Client: The target is the tRNA threonylcarbamoyladenosine biosynthesis protein TsaE from a Chlamydiota bacterium. The binder is a nanobody, and each chain is numbered sequentially as shown.
Target sequence: MITSSPSETQREGMRLARTLLPGSLVALFGDLGAGKTTLVKGIITELTSLSMDEIPSPTFTYLHTYEATPPIFHFDLYRLQNASDFTQMGFLDYFSEGGICLIEWPERIASILPKNTLTVTLSHLENGRRKIDVCES
Starting binder sequence: QVQLQESGGGLVQAGGSLRLSCVASGRAVSALETVWFRQAPGKERKFVAAIAGEKIKYAESVKGRFTISRDNAKNTVHLQMNSLKPEDTAVYYCHSFDEARREGYWGKGTQVTVSS

Backbone model:
Amino acid sequence: MITSSPSETQREGMRLARTLLPGSLVALFGDLGAGKTTLVKGIITELTSLSMDEIPSPTFTYLHTYEATPPIFHFDLYRLQNASDFTQMGFLDYFSEGGICLIEWPERIASILPKNTLTVTLSHLENGRRKIDVCES
Amino acid sequence: QVQLQESGGGLVQAGGSLRLSCVASGRAVSALETVWFRQAPGKERKFVAAIAGEKIKYAESVKGRFTISRDNAKNTVHLQMNSLKPEDTAVYYCHSFDEARREGYWGKGTQVTVSS
Repeated sequence: MITSSPSETQREGMRLARTLLPGSLVALFGDLGAGKTTLVKGIITELTSLSMDEIPSPTFTYLHTYEATPPIFHFDLYRLQNASDFTQMGFLDYFSEGGICLIEWPERIASILPKNTLTVTLSHLENGRRKIDVCES
Repeated sequence: QVQLQESGGGLVQAGGSLRLSCVASGRAVSALETVWFRQAPGKERKFVAAIAGEKIKYAESVKGRFTISRDNAKNTVHLQMNSLKPEDTAVYYCHSFDEARREGYWGKGTQVTVSS
């Protein structure tokens, strides 16, 4: 899938959200500014009816939880060092809570991601375009 | 190599105050994003307060009671905790993130116990 604007990336997130089930894990790979947060906002908007302005990135808090059915657990692991830290913080239990886990910067915890994690990779293309690749592992 | 050392924890009566310190070495504290987390037994490590450049942020549960600050001369970040409640009982951890190196560092934690 190729998108040409932030609005198109948001809509792709909304489309992806409709394929997610309770217990789904989505690992979002890509460099800074590749559109991961924009895609995640599209997912959360579709699942919760919140506006884009109500969906900030977790940043310093690492995790933001959205009350929905199923609940949504949005992780931003940019500042986290490794999987051991993730486990020590008590975050691993969220993988089995039956919610939808949206994980930005999953590289830090690659060793503990479940085998059935949906992998989404965002890449820069020319002229402000993005490539969005979705793959089950 | 960055190292963090927390201090200032202890036992205090409800309504009391404590001041936690996180002393950094190996990097100027002004170049780090520093966050206090706390963890009660069997629970997840939860955000308390952050200081990054001029930005300061607090968890809603501590807003108005806790104050985070940075002392560049002593290379230290402080958490002033006033009006303490039994619910504030936890191990308090400082975490610092070095944006230039994309590395995070944890202290070993300091215990805060608030008796009713």
The structures, and every effect on binding discussed here, come from a structure prediction model, not from laboratory measurement.

Client: The first variant carries p.Phe97Gln and p.Gly104Asp, both in CDR3. In the starting design, binder Phe97 rests against target Tyr78 and Arg79, while the backbone of Gly104 hydrogen-bonds to target Gln81. How does the pair fare?

Consultant: It scores far below the starting design, which stays the working design. The model settles on no dependable pose, so there are no new contacts to read. Polar Gln probably gives up the aromatic packing of Phe, but the two substitutions can't be separated.

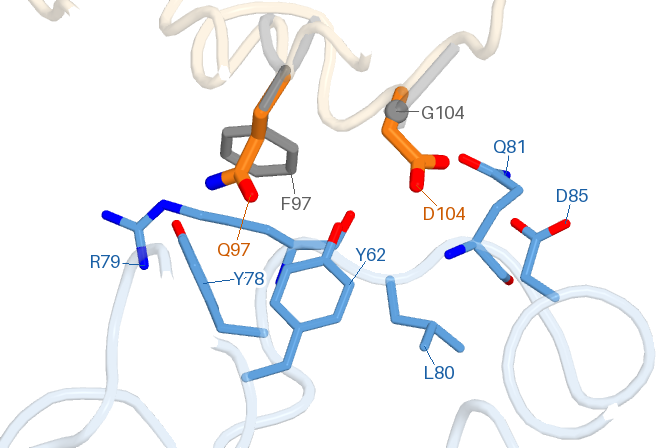
Binder substitutions p.Phe97Gln and p.Gly104Asp, laid onto the earlier design's pose, with old side chains gray, new ones orange, and target residues including Tyr78, Arg79 and Gln81 blue. These views use one predicted model apiece and draw its polar contacts as dashes; the discussion ignores those that don't recur across predictions.

Client: Now p.His95Phe alone, also in CDR3. His95 hydrogen-bonds to target Tyr62. What does the swap do?

Consultant: This variant scores above the working design and replaces it. Phe95 loses the hydrogen bond but lies against target Tyr62, Asp85 and Met89. Nearby, binder Arg45 gains contact with Gln88, while Glu44 loses its hydrogen bond to Tyr94 and ends up near Asp93, a like charge. A likely reason for the gain is that a nonpolar aromatic ring suits Met89 and Tyr62 better than His does.

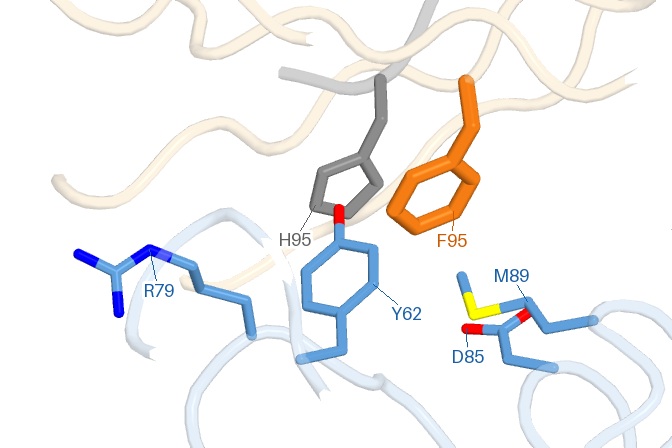
Binder substitution p.His95Phe beside target Tyr62, Asp85 and Met89.

Client: Take p.Glu33Asp in CDR1 with p.Ala52Ser in CDR2. Glu33 forms a salt bridge with target Arg79 and lies along it; Ala52 touches target Phe60. Does the variant hold up?

Consultant: It does: it scores above the working design, and both substitutions are carried forward. Asp33 keeps the salt bridge, and Ser52 still touches Phe60. Binder Phe97 now also reaches target Leu80, though Phe95 gives up Tyr62. These changes are too small to explain the predicted gain clearly, and the pair leaves the credit unassigned.

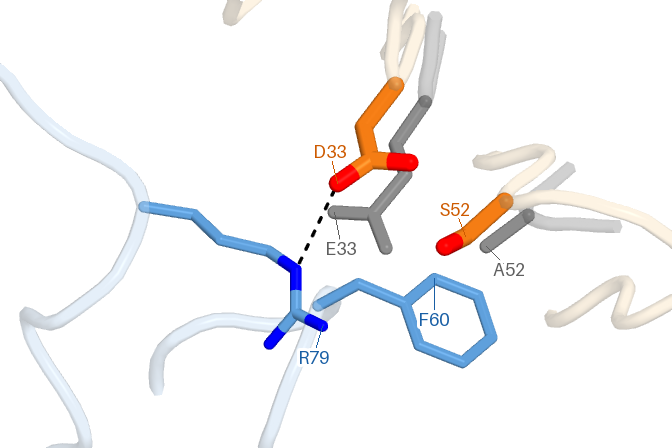
Binder substitutions p.Glu33Asp and p.Ala52Ser near target Arg79 and Phe60.

Client: How about p.Ile51Met in CDR2 together with p.Phe95Leu in CDR3? Ile51 has no steady contact with the target, whereas Phe95 lies against Asp85 and Met89.

Consultant: Far below the working design is where this one scores, so nothing changes hands. No reliable placement emerges. Leu stays nonpolar but lacks the aromatic ring, which may matter at 95; the accompanying Met51 keeps that from being certain.

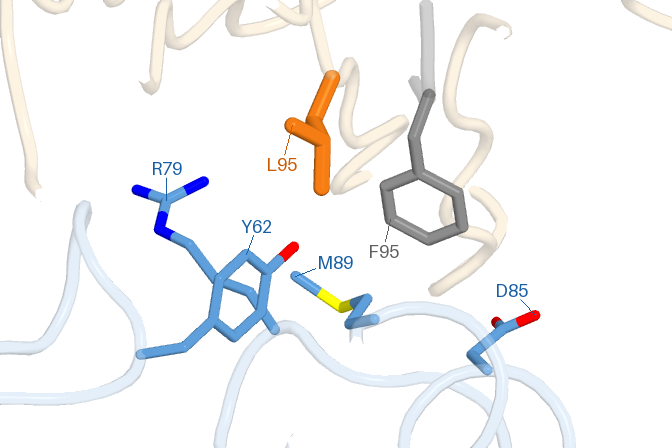
Binder substitution p.Phe95Leu, with target Tyr62, Asp85 and Met89.

Client: Consider p.Lys55Val in CDR2 and p.Phe97Arg in CDR3. Lys55 touches target Phe60; Phe97 sits against Arg79 and Leu80.

Consultant: The pair scores far below, and the working design stays. Its predicted pose can't be trusted, so the new contacts are unknown. Arg97 would bring a positive charge towards target Arg79, a plausible source of repulsion, although Val55 may contribute too.

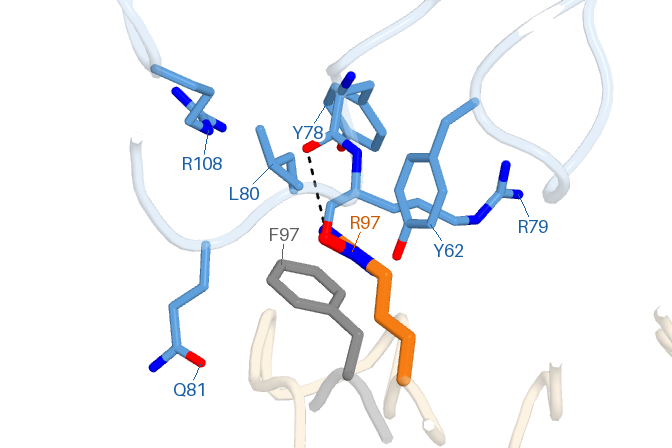
Binder substitution p.Phe97Arg near target Arg79 and Leu80.

Client: Two CDR3 substitutions together: p.Phe97Tyr and p.Arg102Lys. Phe97 is against Arg79 and Leu80, and Arg102 lies close to target Arg108, positive beside positive. What happens?

Consultant: The working design is kept, because this variant scores far below it. Again the model offers no pose worth interpreting. Lys102 keeps the positive charge, so it offers no obvious relief beside Arg108. Tyr97 keeps a ring but adds a polar hydroxyl, and the result can't be pinned on either one.

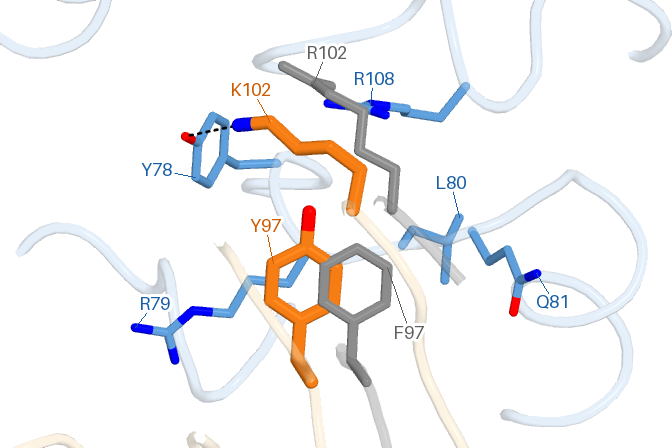
Binder substitutions p.Phe97Tyr and p.Arg102Lys, near target Arg79, Leu80 and Arg108.

Client: Then p.Phe97Met by itself, replacing the same ring against Arg79 and Leu80 with a flexible nonpolar chain?

Consultant: It scores far below the working design, which remains in place. The binder loses its well-defined predicted placement. Here the substitution stands alone, so the drop belongs to position 97: being nonpolar is apparently not enough, and the aromatic ring likely matters.

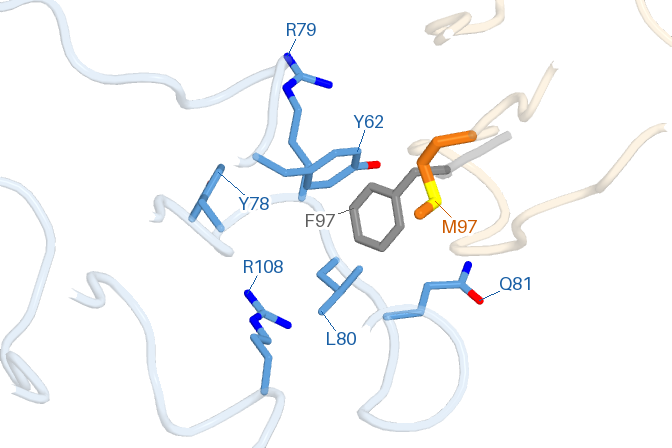
Binder substitution p.Phe97Met near target Tyr78, Arg79 and Leu80.

Client: Three at once: p.Ser52Leu and p.Lys55Glu in CDR2, and p.Glu99Asp in CDR3. Ser52 and Lys55 both touch target Phe60, while Glu99 hydrogen-bonds to Tyr78 and lies against it.

Consultant: The trio scores far below, leaving the working design as it was. No new contacts can be read with confidence. Asp99 is shorter than Glu and may not reach Tyr78 as well, but with three substitutions that is only one possibility.

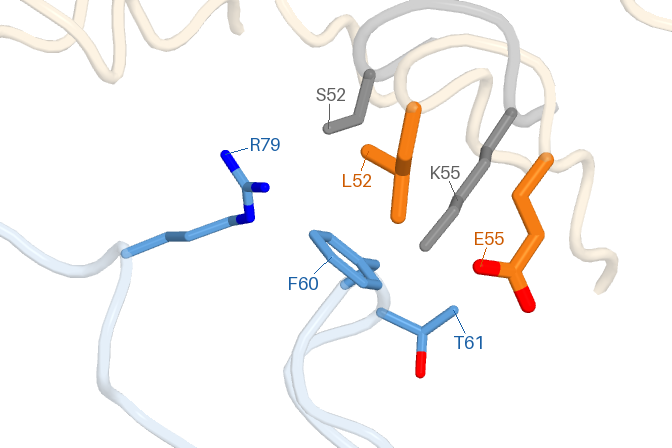
Binder substitutions p.Ser52Leu and p.Lys55Glu around target Phe60.

Client: Position 104 alone, then: p.Gly104Asn. The backbone of Gly104 hydrogen-bonds to target Gln81. Does a polar side chain help?

Consultant: Not this one; it scores far below, and Gly104 stays. Yet the pose is readable: Asn104 keeps the backbone bond and adds a hydrogen bond to target Asp85. Elsewhere, binder Phe37 loses Tyr62, Phe95 loses Asp85 and Phe97 loses Leu80. The larger side chain may disturb that packing, at a cost one extra hydrogen bond doesn't repay.

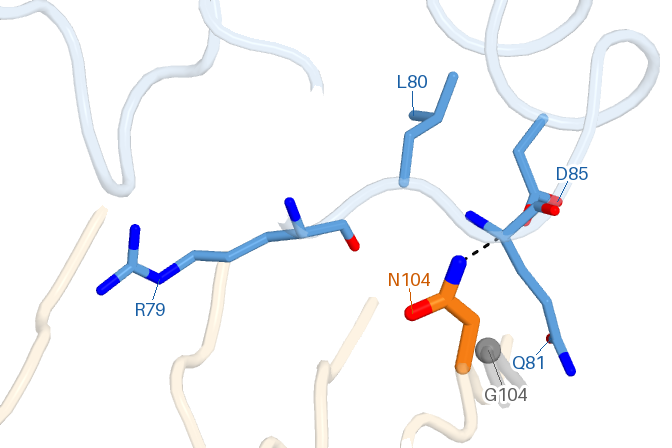
Binder substitution p.Gly104Asn near target Gln81 and Asp85.

Client: What of p.Ser52Asp, p.Phe95Leu and p.Gly104Leu together? Ser52 touches Phe60, Phe95 lies against Asp85 and Met89, and Gly104 holds Gln81 through its backbone.

Consultant: Together they score far below, so none is adopted. Asp52 still touches Phe60 and gains a salt bridge with Arg79. Leu95 meets Tyr62 and Met89 but not Asp85, and Leu104 lies against Tyr62, Leu80 and Asp85 without the bond to Gln81. Losing that bond may weigh more than the added contacts, though the substitutions can't be untangled.

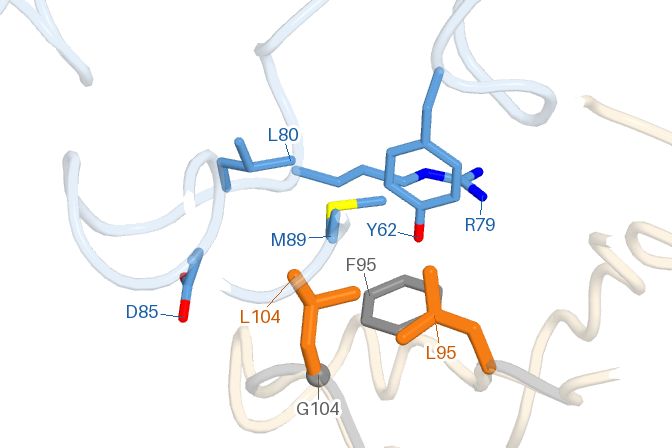
Binder substitutions p.Phe95Leu and p.Gly104Leu, with the old binder laid onto the new pose, near target Tyr62, Leu80, Asp85 and Met89.

Client: Back in CDR2, p.Ile56His and p.Lys57Arg. Ile56 only grazes target Phe60, and Lys57 touches Phe60 and Thr61.

Consultant: This variant scores far below the working design, which carries on unchanged. The prediction gives no firm placement. Arg57 even keeps the positive charge of Lys, so the contacts don't explain the size of the drop.

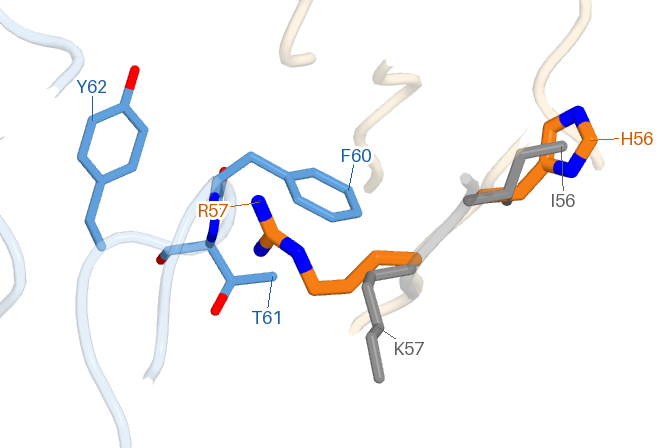
Binder substitutions p.Ile56His and p.Lys57Arg, laid onto the earlier design's pose, near target Phe60 and Thr61.

Client: A single substitution in CDR1: p.Asp33Asn. Asp33 makes the salt bridge with target Arg79. Can a neutral side chain of similar size stand in?

Consultant: Apparently not: the variant scores far below, and Asp33 stays. No confident arrangement is left to inspect. Since Asn differs mainly in lacking the negative charge, losing the salt bridge with Arg79 is the likeliest reason.

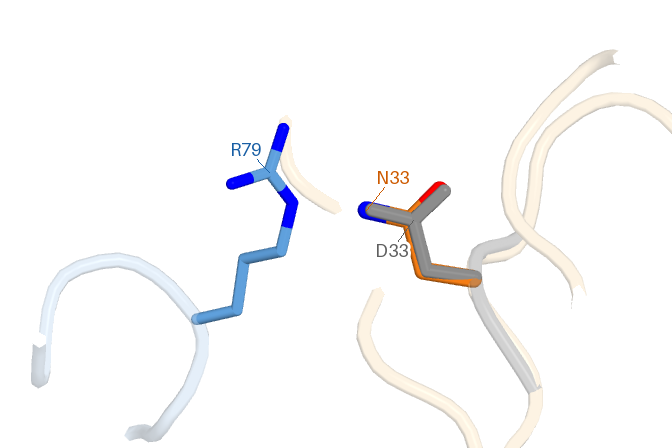
Binder substitution p.Asp33Asn, laid onto the earlier design's pose, facing target Arg79.

Client: Another three: p.Ser52Thr in CDR2, with p.Phe97Ala and p.Gly104Ser in CDR3. The old residues touch Phe60, Arg79 with Leu80, and Gln81 respectively.

Consultant: They score far below as a group, and the working design holds. The model can't place this binder securely. Ala97 removes the whole ring that met Arg79 and Leu80, a probable cause, but the result says little about Thr52 or Ser104.

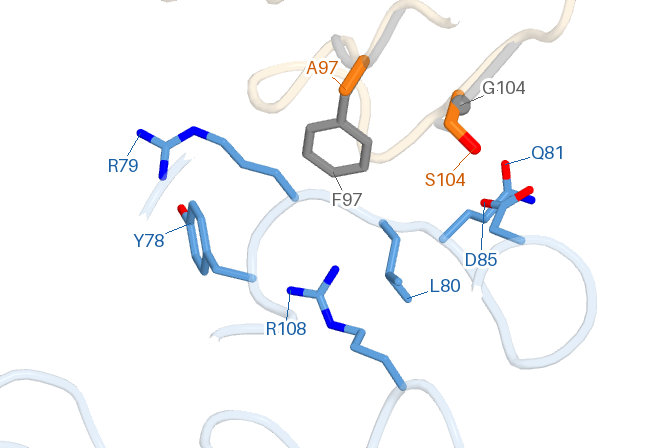
Binder substitutions p.Phe97Ala and p.Gly104Ser, laid onto the earlier design's pose, near target Arg79, Leu80 and Gln81.

Client: Now p.Lys55Glu and p.Ile56Val in CDR2 with p.Gly104Ser in CDR3. Lys55 touches Phe60, Ile56 grazes it, and Gly104 makes its backbone bond to Gln81.

Consultant: This variant scores above the working design and takes its place, with all three substitutions. Glu55 and Val56 keep their contacts with Phe60. Ser104 keeps the backbone bond and adds hydrogen bonds to Gln81 and Asp85. Those new bonds from a small side chain may account for the predicted gain, but the shares of the three remain unknown.

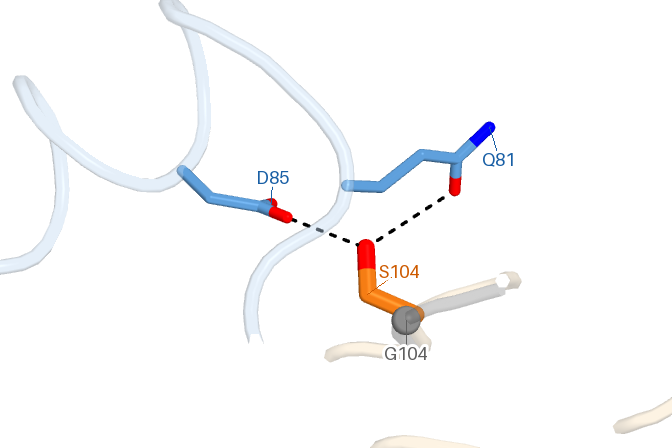
Binder substitution p.Gly104Ser near target Gln81 and Asp85.

Client: In CDR3, p.Phe95Trp and p.Arg102Leu. Phe95 lies against Asp85 and Met89; Arg102 is still near Arg108.

Consultant: The double substitution scores far below, and the working design is retained. No trustworthy pose comes out. Trp95 keeps an aromatic character but is bulkier, so it may not fit where Phe does. Leu102 removes the like charge near Arg108, yet that doesn't rescue the pair.

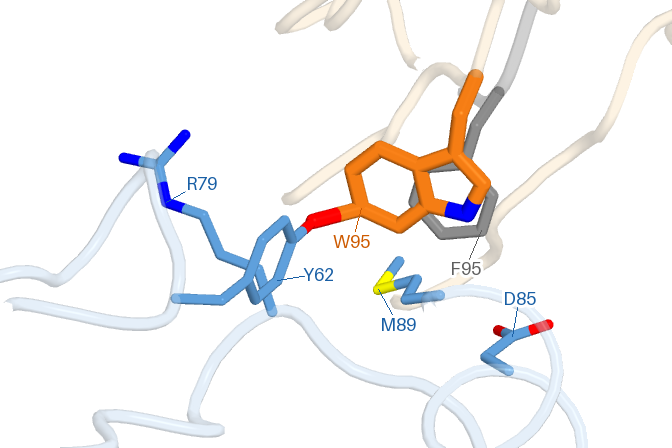
Binder substitution p.Phe95Trp near target Tyr62, Asp85 and Met89.

Client: And p.Phe95Pro with p.Ser104Asp, where Phe95 meets Asp85 and Met89, and Ser104 hydrogen-bonds to Gln81 and Asp85?

Consultant: It scores far below, so the working design stands. Its contacts can't be read reliably. Asp104 would put a negative charge near target Asp85, which probably repels it, while Pro95 also loses the ring; either could be responsible.

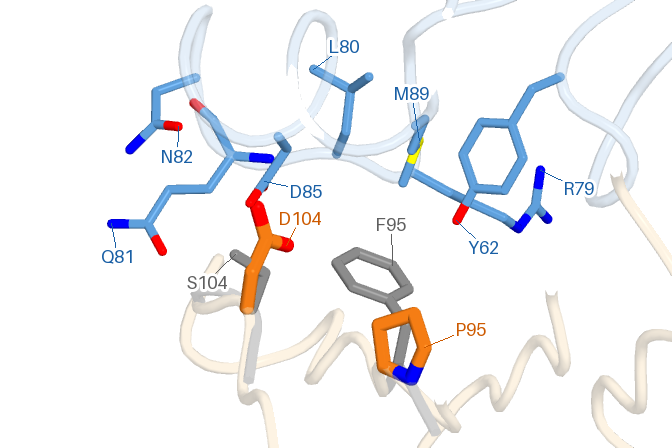
Binder substitutions p.Phe95Pro and p.Ser104Asp, laid onto the earlier design's pose, near target Gln81, Asp85 and Met89.

Client: Which design is the overall best, then?

Consultant: The one with p.Glu33Asp, p.Ala52Ser, p.Lys55Glu, p.Ile56Val, p.His95Phe and p.Gly104Ser. It scores far above the starting design, and its interface is predicted with confidence.
Final binder sequence: QVQLQESGGGLVQAGGSLRLSCVASGRAVSALDTVWFRQAPGKERKFVAAISGEEVKYAESVKGRFTISRDNAKNTVHLQMNSLKPEDTAVYYCFSFDEARRESYWGKGTQVTVSS

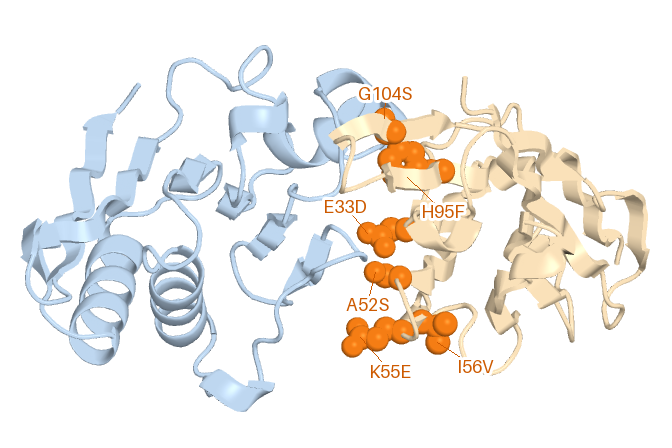
The whole final complex, with the target pale blue, the binder pale orange, and the side chains that differ from the start as orange spheres.

Client: What does this target want from a binder?

Consultant: The predictions favor a negative charge at binder position 33, facing target Arg79. Asp and Glu both make that salt bridge, while neutral Asn alone scores far below.

At 95 they favor Phe, against Met89 and Asp85. It beats His in a direct swap; Leu, Trp and Pro all fail, though always in company. Phe is also favored at 97, against Arg79 and Leu80. Met fails there alone, and Gln, Arg, Tyr and Ala fail alongside other substitutions.

Position 104 needs its backbone bond to Gln81 and seems to suit a small residue. Gly works, and Ser sits in the best design, though it also appears in one failed combination. Asn fails alone; Asp and Leu fail in combinations, and Asp risks repulsion from Asp85.

Around Phe60, small Ala or Ser at 52 is compatible with good predictions, while Leu, Asp and Thr appear only in failed groups. Position 55 accepts Lys or Glu in designs that score well. Glu99, which bonds to Tyr78, is best left alone, since its one replacement fails in company. Arg102 remains an open question: it sits near Arg108, but neither Lys nor Leu has been tested there alone.

Above all, the predictions advise against giving up the charge at 33 or the rings at 95 and 97 for the sake of an extra contact elsewhere.